Client: My target is a DUF4160 domain-containing protein from Treponema. The site mixes acidic and basic side chains with exposed aromatic ones, so an antibody Fv must cover greasy surface without stranding a charge.

The target is: MPELKRFDGIVIYLMFNDIKHHNKPHVHVFYGEFRASVAIDGTILAGEMPAKQLKSVQNWLKRNEEKAYAAWNLAVQNKHFDKIDS

The starting Fv is: VH: QVQLVQSGAEVKKPGASVKVSCKASGYTFIDDGIHWVRQAPGQGLEWMGYINPRDGSTKYAQNFQDRVTMTRDTSISTAYMELSRLRSDDTAVYYCARNDYDLGKMAFAYWGQGTTVTVSS VL: DIVMSQSPSSLSASVGDRVTITCKSSQSIYDAVFEMDALAWYQQKPGKSPKLLIYWVSNLESGVPDRFSGSGSGTDFTLTISSLQPEDFATYYCQQYVKGTTFGQGTKLEIK

Predicted complex (target, then binder):
Amino acid sequence: MPELKRFDGIVIYLMFNDIKHHNKPHVHVFYGEFRASVAIDGTILAGEMPAKQLKSVQNWLKRNEEKAYAAWNLAVQNKHFDKIDS
Amino acid sequence: QVQLVQSGAEVKKPGASVKVSCKASGYTFIDDGIHWVRQAPGQGLEWMGYINPRDGSTKYAQNFQDRVTMTRDTSISTAYMELSRLRSDDTAVYYCARNDYDLGKMAFAYWGQGTTVTVSS
Amino acid sequence: DIVMSQSPSSLSASVGDRVTITCKSSQSIYDAVFEMDALAWYQQKPGKSPKLLIYWVSNLESGVPDRFSGSGSGTDFTLTISSLQPEDFATYYCQQYVKGTTFGQGTKLEIK
């Protein structure tokens, strides 16, 4: 699974062709044994995360909103996308 | 190279406790979870629980909940599993194992060599 | 808890045989976040640690020979060895990792 960003034990992924289950633009997030699908607007779509890590993900998404949407659009088309450094 | 090196074999009497160590190297210790799995002689694999080394949080299998404690020391990249009130059916090989979050794996790609614990009168 | 049931419990085969081992879960092991069934296969030889063969049903772990393959969906999963080699005589375990984790009871593969 292609990684978009990693920080503080949190890993954020995009999945190719990930439109069938959620039409809303989102990322997949991983922290220890916790995992969640989080919309770019910050809404939890599936799974769970501890409150601190979820807040960190939501803040990161807000800070990187345009880049996250651009990466999402590439991923749903099964196209290469770059990691987000910011 | 990722390595998980466990402490040596232990012989214990019923009612005692055992503490097994698992020293990690070849990766950043706090980035991945450590699981503990045991195997009694001639038996299958039994998951005991998990520790997140970053924050020390744990999850234990229900049938070990009252007797197991999992800890870690991040300064020496070492996880510990302590099992108390030992009985003869706790005789087993105890493994530590790690998944690999970098590849989206949730399965155990890395295992320690195992620690034999024998509980006998 | 999700019970993982393997069959057969033991099996005798010859070098070169095609072997299949079945694993059945008591309920769905679909992971909604990863959108895949959370199923792995392990090989274990006597006195050795388990070795990961396959994860997410069909993904081959690095260094595992391509004669090993995994398939299945829903609650029914299969490990296949296309042409059995002498080093493949071992015990095989399936594992679910969607809700905690549980292992199958094992399938011992012996030389005939």

Consultant: Every structure and binding effect here is a computed prediction, unmeasured however plausible. Numbering is sequential along each chain. At the start, heavy His35, Tyr50, Asn99 and Tyr101 surround target Glu33, while heavy Met106 and light Phe34 cover target Phe30 and Arg35.

Client: Is a candidate with heavy Tyr50 to His, heavy Asn99 to Thr and light Glu35 to Arg neutral for binding?

Consultant: No, it's predicted to be very detrimental, so the start remains the current lead. Light Glu35 sits awkwardly near target Asp18, but both heavy replacements may disturb contacts with target Glu33. The candidate cannot be placed reliably, leaving the cause uncertain.

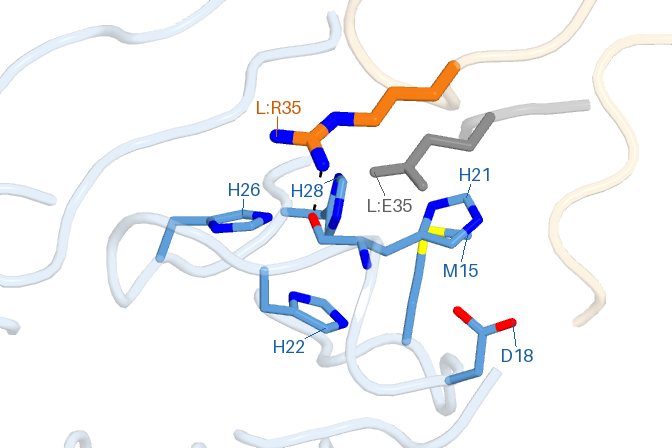
Light Glu35 to Arg near target Asp18 and His21, with the old side chain gray, the new orange and target residues blue. Here and below, any dashes link polar atoms that lie close in one sampled model; some don't hold up in repeat predictions, and the text doesn't count them.

Client: With heavy Arg54 to Glu and heavy Gly104 to Tyr, is binding tightened or loosened?

Consultant: Tightened, by the look of the prediction, and this becomes the current lead. In CDR-H3, Tyr104 lies against target Tyr13 and Met15, where glycine only grazes Met1. Heavy Glu54 trades a hydrogen bond to the target's Asp8 backbone for one to Tyr31. The added aromatic surface plausibly helps, though neither replacement is isolated.

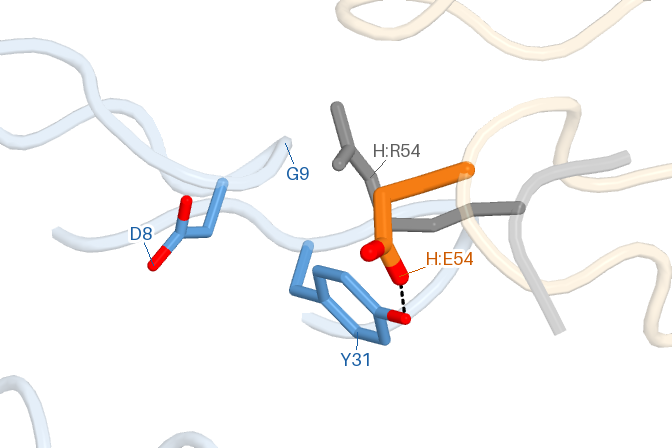
Heavy Arg54 to Glu beside target Asp8, Gly9 and Tyr31.

Client: Is binding lost with heavy Tyr50 to Asp, Asp102 to Ile and Tyr104 to Leu?

Consultant: Yes, predicted binding declines sharply, and no dependable arrangement emerges. Heavy Asp50 could repel target Glu33, and leucine may cover target Tyr13 and Met15 less well than tyrosine.

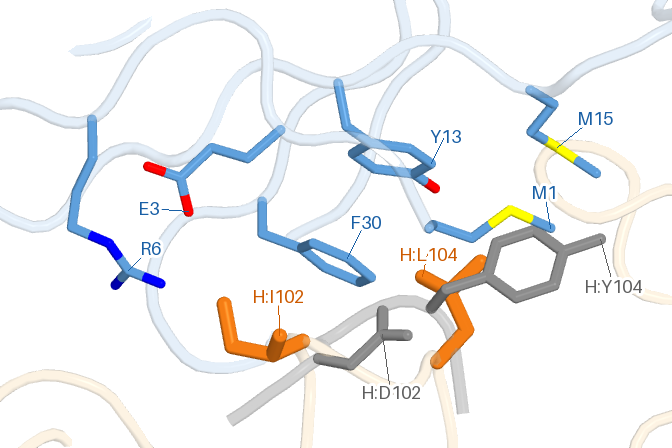
Heavy Tyr104 to Leu and Asp102 to Ile near target Met1, Tyr13 and Met15.

Client: What consequence do heavy His35 to Tyr and Asp55 to Ile have?

Consultant: Modelled binding becomes much weaker. The old residues hydrogen-bond to target Glu33 and Tyr31 respectively. Isoleucine's side chain cannot do that, and tyrosine may be too bulky, but the new geometry is too uncertain to say.

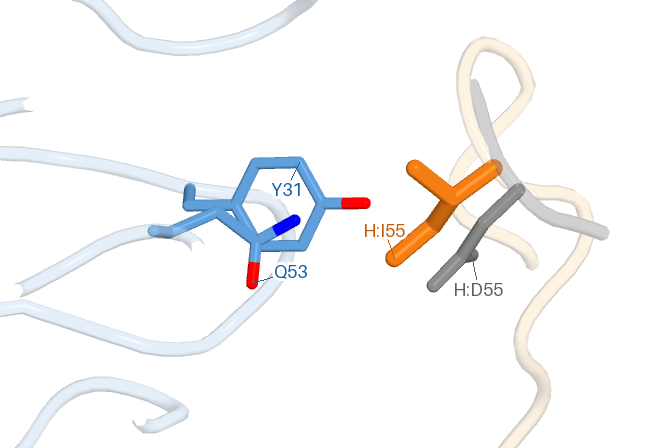
Heavy Asp55 to Ile near target Tyr31 and Gln53, laid onto the earlier design's pose.

Client: With heavy Asn52 to His and Asp55 to Ser, does the Fv hold on as well as before?

Consultant: No, it's expected to hold on less well. Yet heavy His52 turns a glancing contact into a hydrogen bond to the target's Gly32 backbone, and heavy Ser55 keeps the bond to target Tyr31. The cost may lie in CDR-H3, where Leu103 leaves target Val11 and Phe30.

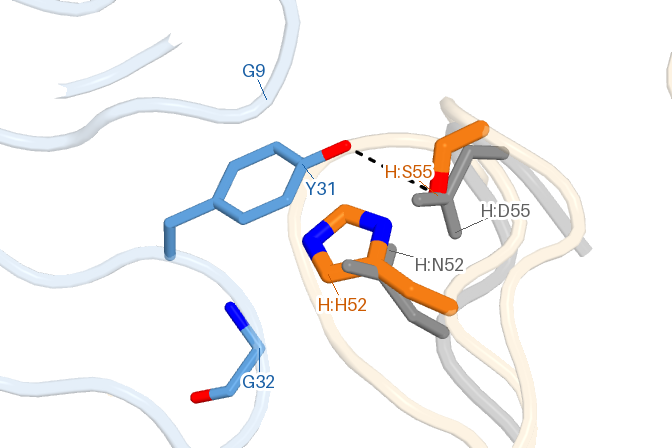
Heavy Asn52 to His and Asp55 to Ser beside target Tyr31 and Gly32.

Client: Rate heavy Asp102 to Leu with heavy Tyr104 to Lys.

Consultant: Most likely harmful, as computed. Heavy Leu102 exchanges packing against target Met1 for a backbone hydrogen bond, but Lys104 finds no lasting partner. Uncovering target Tyr13 and Met15, as heavy Leu103 also slips away, probably outweighs any gain.

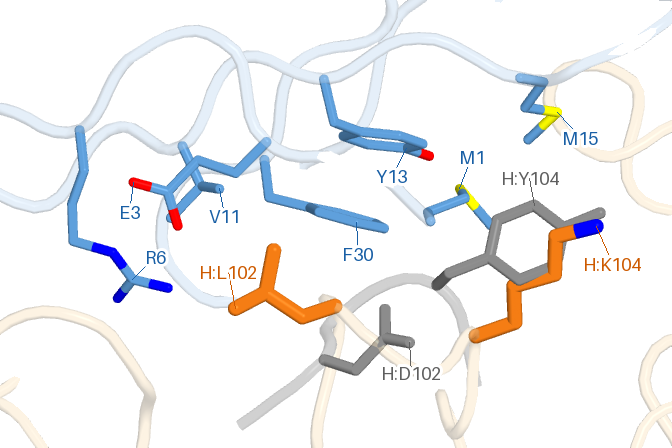
Heavy Tyr104 to Lys and Asp102 to Leu near target Met1, Glu3, Tyr13 and Met15.

Client: Is heavy Leu103 to Phe with light Asp31 to Gly a neutral change?

Consultant: No, it's predicted to be detrimental. Heavy Phe103 meets target Pro2 instead of Val11 and Phe30, suggesting that the ring doesn't fit leucine's place. Light Gly31 also forfeits a salt bridge to target Arg35, so either could be responsible.

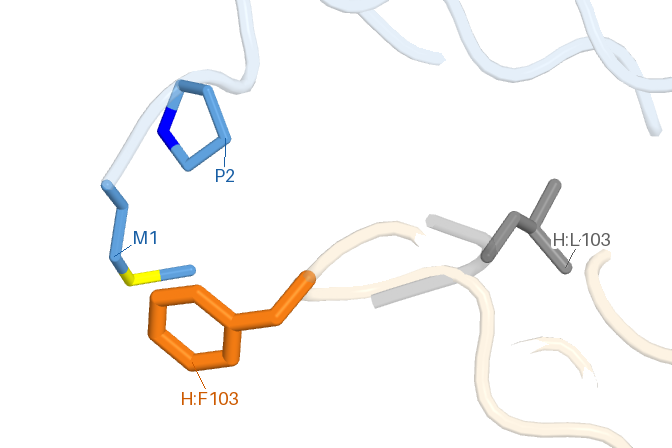
Heavy Leu103 to Phe near target Met1 and Pro2, with the old binder laid onto the new pose.

Client: Do heavy Gly33 to Thr and light Phe34 to Met tighten or loosen binding?

Consultant: They tighten it in the model, and both enter the current lead. Where glycine has no stable contact, heavy Thr33 nestles against target Gly32 and Glu33, hydrogen-bonding to the latter. Light Met34 keeps phenylalanine's contacts with target Met15 and Phe30 but drops Arg35. Threonine seems to fill a polar gap, though the credit cannot be divided.

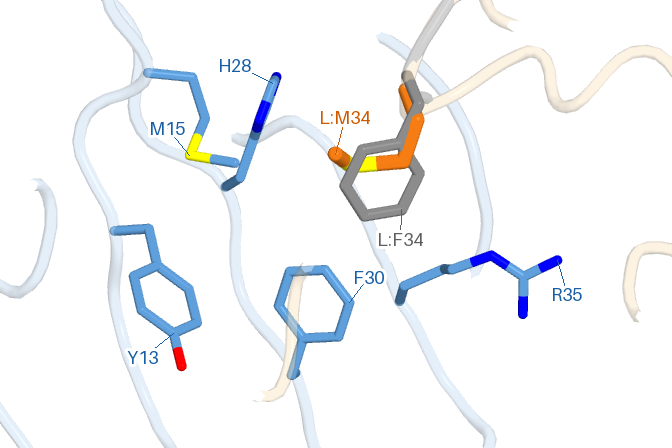
Light Phe34 to Met among target Met15, Phe30 and Arg35.

Client: Is binding lost with heavy Asp55 to Ile and Leu103 to Val?

Consultant: Yes, computed binding falls steeply. Valine retains leucine's contacts and adds packing. Isoleucine, however, gives up the hydrogen bond to target Tyr31, while heavy Thr33 and His35 lose theirs to target Glu33. Those polar losses look the likelier cause.

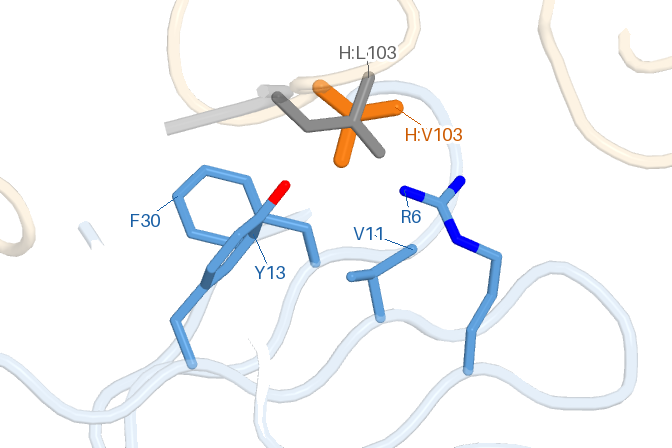
Heavy Leu103 to Val against target Val11, Tyr13 and Phe30.

Client: What follows from heavy Met106 to Lys, light Asp31 to Tyr and light Glu35 to Met?

Consultant: Predicted binding becomes weaker. Heavy Lys106 gains a salt bridge to target Glu33 but leaves Phe30, and light Tyr31 replaces the salt bridge to target Arg35 with simple packing. Light Met35 removes a like charge near target Asp18, apparently without compensating.

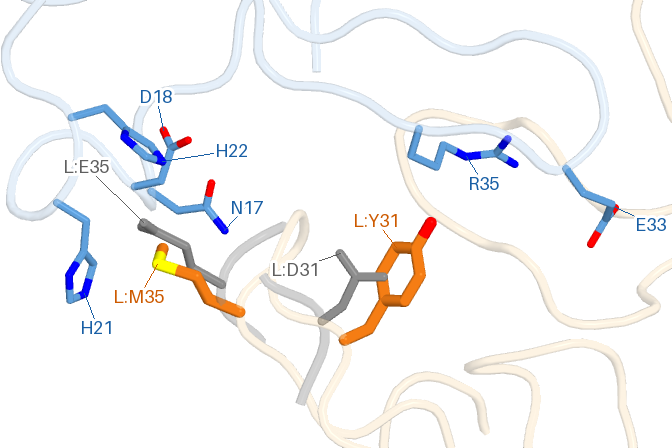
Light Glu35 to Met and Asp31 to Tyr near target Asp18, His21 and Arg35.

Client: Does a candidate with heavy Asp32 to Tyr, Glu54 to Arg and Tyr101 to Lys hold on as well?

Consultant: Yes, and even better by prediction, making it the current lead. Heavy Tyr32 removes a negative charge near target Glu33 and hydrogen-bonds to Arg6. Heavy Lys101 bonds to that arginine through its backbone, where tyrosine only brushes it. Heavy Arg54 returns to the target's Asp8 backbone. Fewer acids may suit this partly acidic surface.

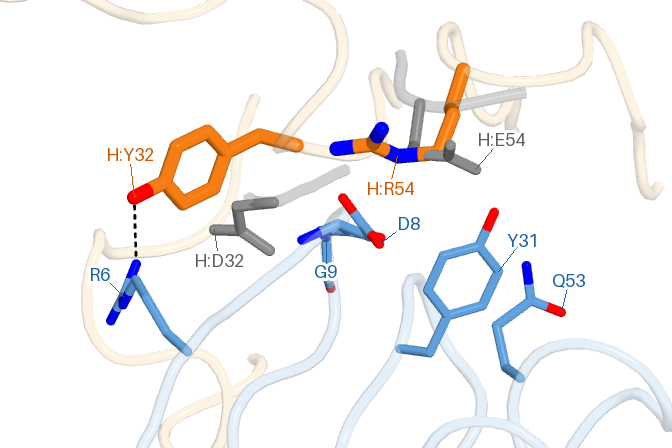
Heavy Glu54 to Arg and Asp32 to Tyr near target Arg6, Asp8 and Tyr31.

Client: Rate heavy Tyr32 to Gln, Asp102 to Trp and Tyr104 to Ser.

Consultant: Harmful, most likely, going by the model. Heavy Trp102 removes an acid near target Glu3 and reaches Arg6 and Val11. But heavy Gln32 loses the bond to target Arg6, and the small serine only skims target Met1, Tyr13 and Phe30, which probably costs more.

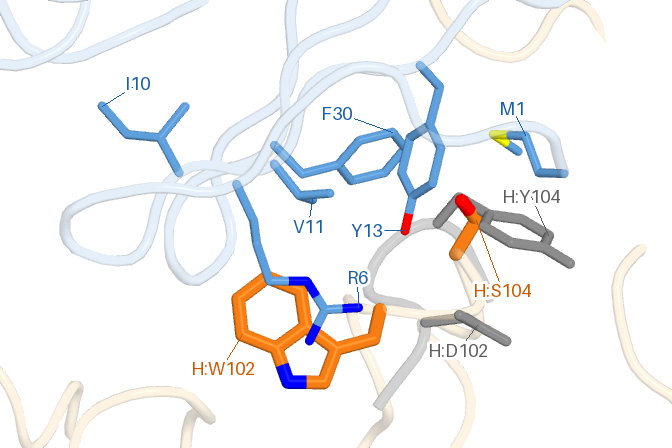
Heavy Tyr104 to Ser and Asp102 to Trp among target Arg6, Val11, Tyr13 and Phe30.

Client: Are heavy Tyr50 to Thr and Leu103 to Lys neutral together?

Consultant: Yes, about neutral as predicted, so the current lead stays. Threonine still touches target Glu33. Lysine keeps leucine's contacts with target Val11, Phe30 and Tyr13 and adds a hydrogen bond to the Gly9 backbone. Its hydrocarbon stem apparently stands in for leucine.

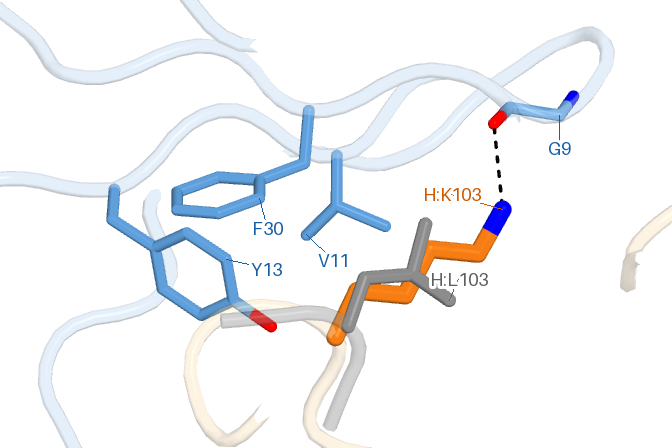
Heavy Leu103 to Lys beside target Gly9, Val11, Tyr13 and Phe30.

Client: With heavy Arg54 to Tyr and Met106 to Asp, is binding tightened or loosened?

Consultant: Greatly loosened, the prediction suggests. Heavy Tyr54 loses the bond to the target's Asp8 backbone. Heavy Asp106 forms a salt bridge with target Arg35 but abandons Phe30, and heavy Leu103 loses target Val11 and Tyr13. A charge may be poorly tolerated beside this nonpolar patch.

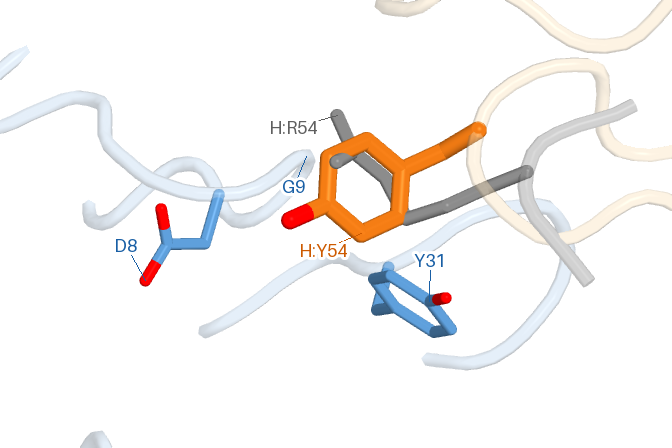
Heavy Arg54 to Tyr beside target Asp8, Gly9 and Tyr31.

Client: Is binding lost with heavy Tyr50 to Gln and Asp55 to Ser?

Consultant: Yes, modelled binding declines. Heavy Gln50 hardly reaches target Glu33, and heavy Thr33 and His35 lose it too, which plausibly explains the result. Serine gives up an already faint contact with target Tyr31.

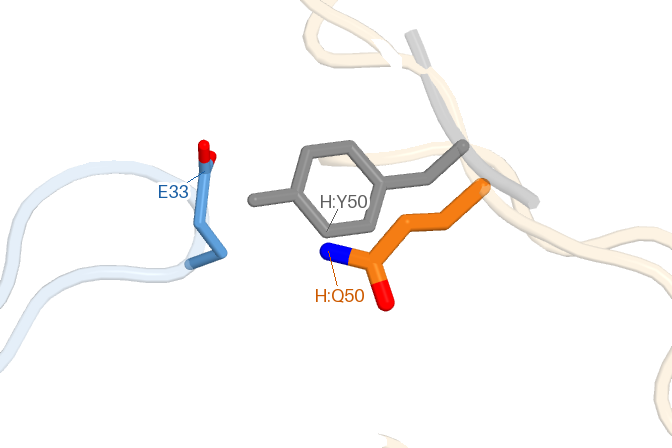
Heavy Tyr50 to Gln beside target Glu33.

Client: Which candidate ranks best overall?

Consultant: The one carrying heavy Tyr32, Thr33, Lys101 and Tyr104 with light Met34, and the original heavy Arg54. It is predicted to bind far better than the start, with a confidently modelled interface.

Its sequence is: VH: QVQLVQSGAEVKKPGASVKVSCKASGYTFIDYTIHWVRQAPGQGLEWMGYINPRDGSTKYAQNFQDRVTMTRDTSISTAYMELSRLRSDDTAVYYCARNDKDLYKMAFAYWGQGTTVTVSS VL: DIVMSQSPSSLSASVGDRVTITCKSSQSIYDAVMEMDALAWYQQKPGKSPKLLIYWVSNLESGVPDRFSGSGSGTDFTLTISSLQPEDFATYYCQQYVKGTTFGQGTKLEIK

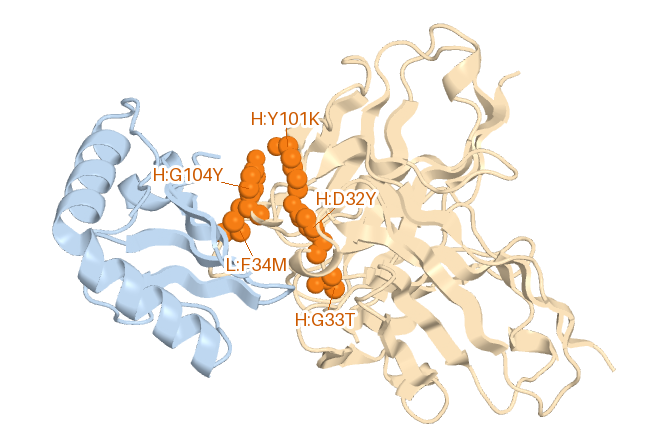
The final complex, with the target pale blue, the binder pale orange and side chains that differ from the start as orange spheres.

Client: What does this target want from a binder?

Consultant: The replacements come in groups, so each preference is an inference. The predictions favor covering target Val11, Tyr13, Met15 and Phe30, using an aromatic ring at heavy 104, an aliphatic chain at heavy 103, and methionines at heavy 106 and light 34. Around that patch, they favor heavy Thr33 and His35 at target Glu33, supported by tyrosine or perhaps threonine at heavy 50. They also favor heavy Tyr32 bonding to target Arg6, and light Asp31 paired with target Arg35.

They disfavor a charge at heavy 106, phenylalanine at heavy 103, losing the ring at heavy 104, and replacing heavy Asp55. A new salt bridge does not improve predicted binding in candidates that also uncover target Phe30.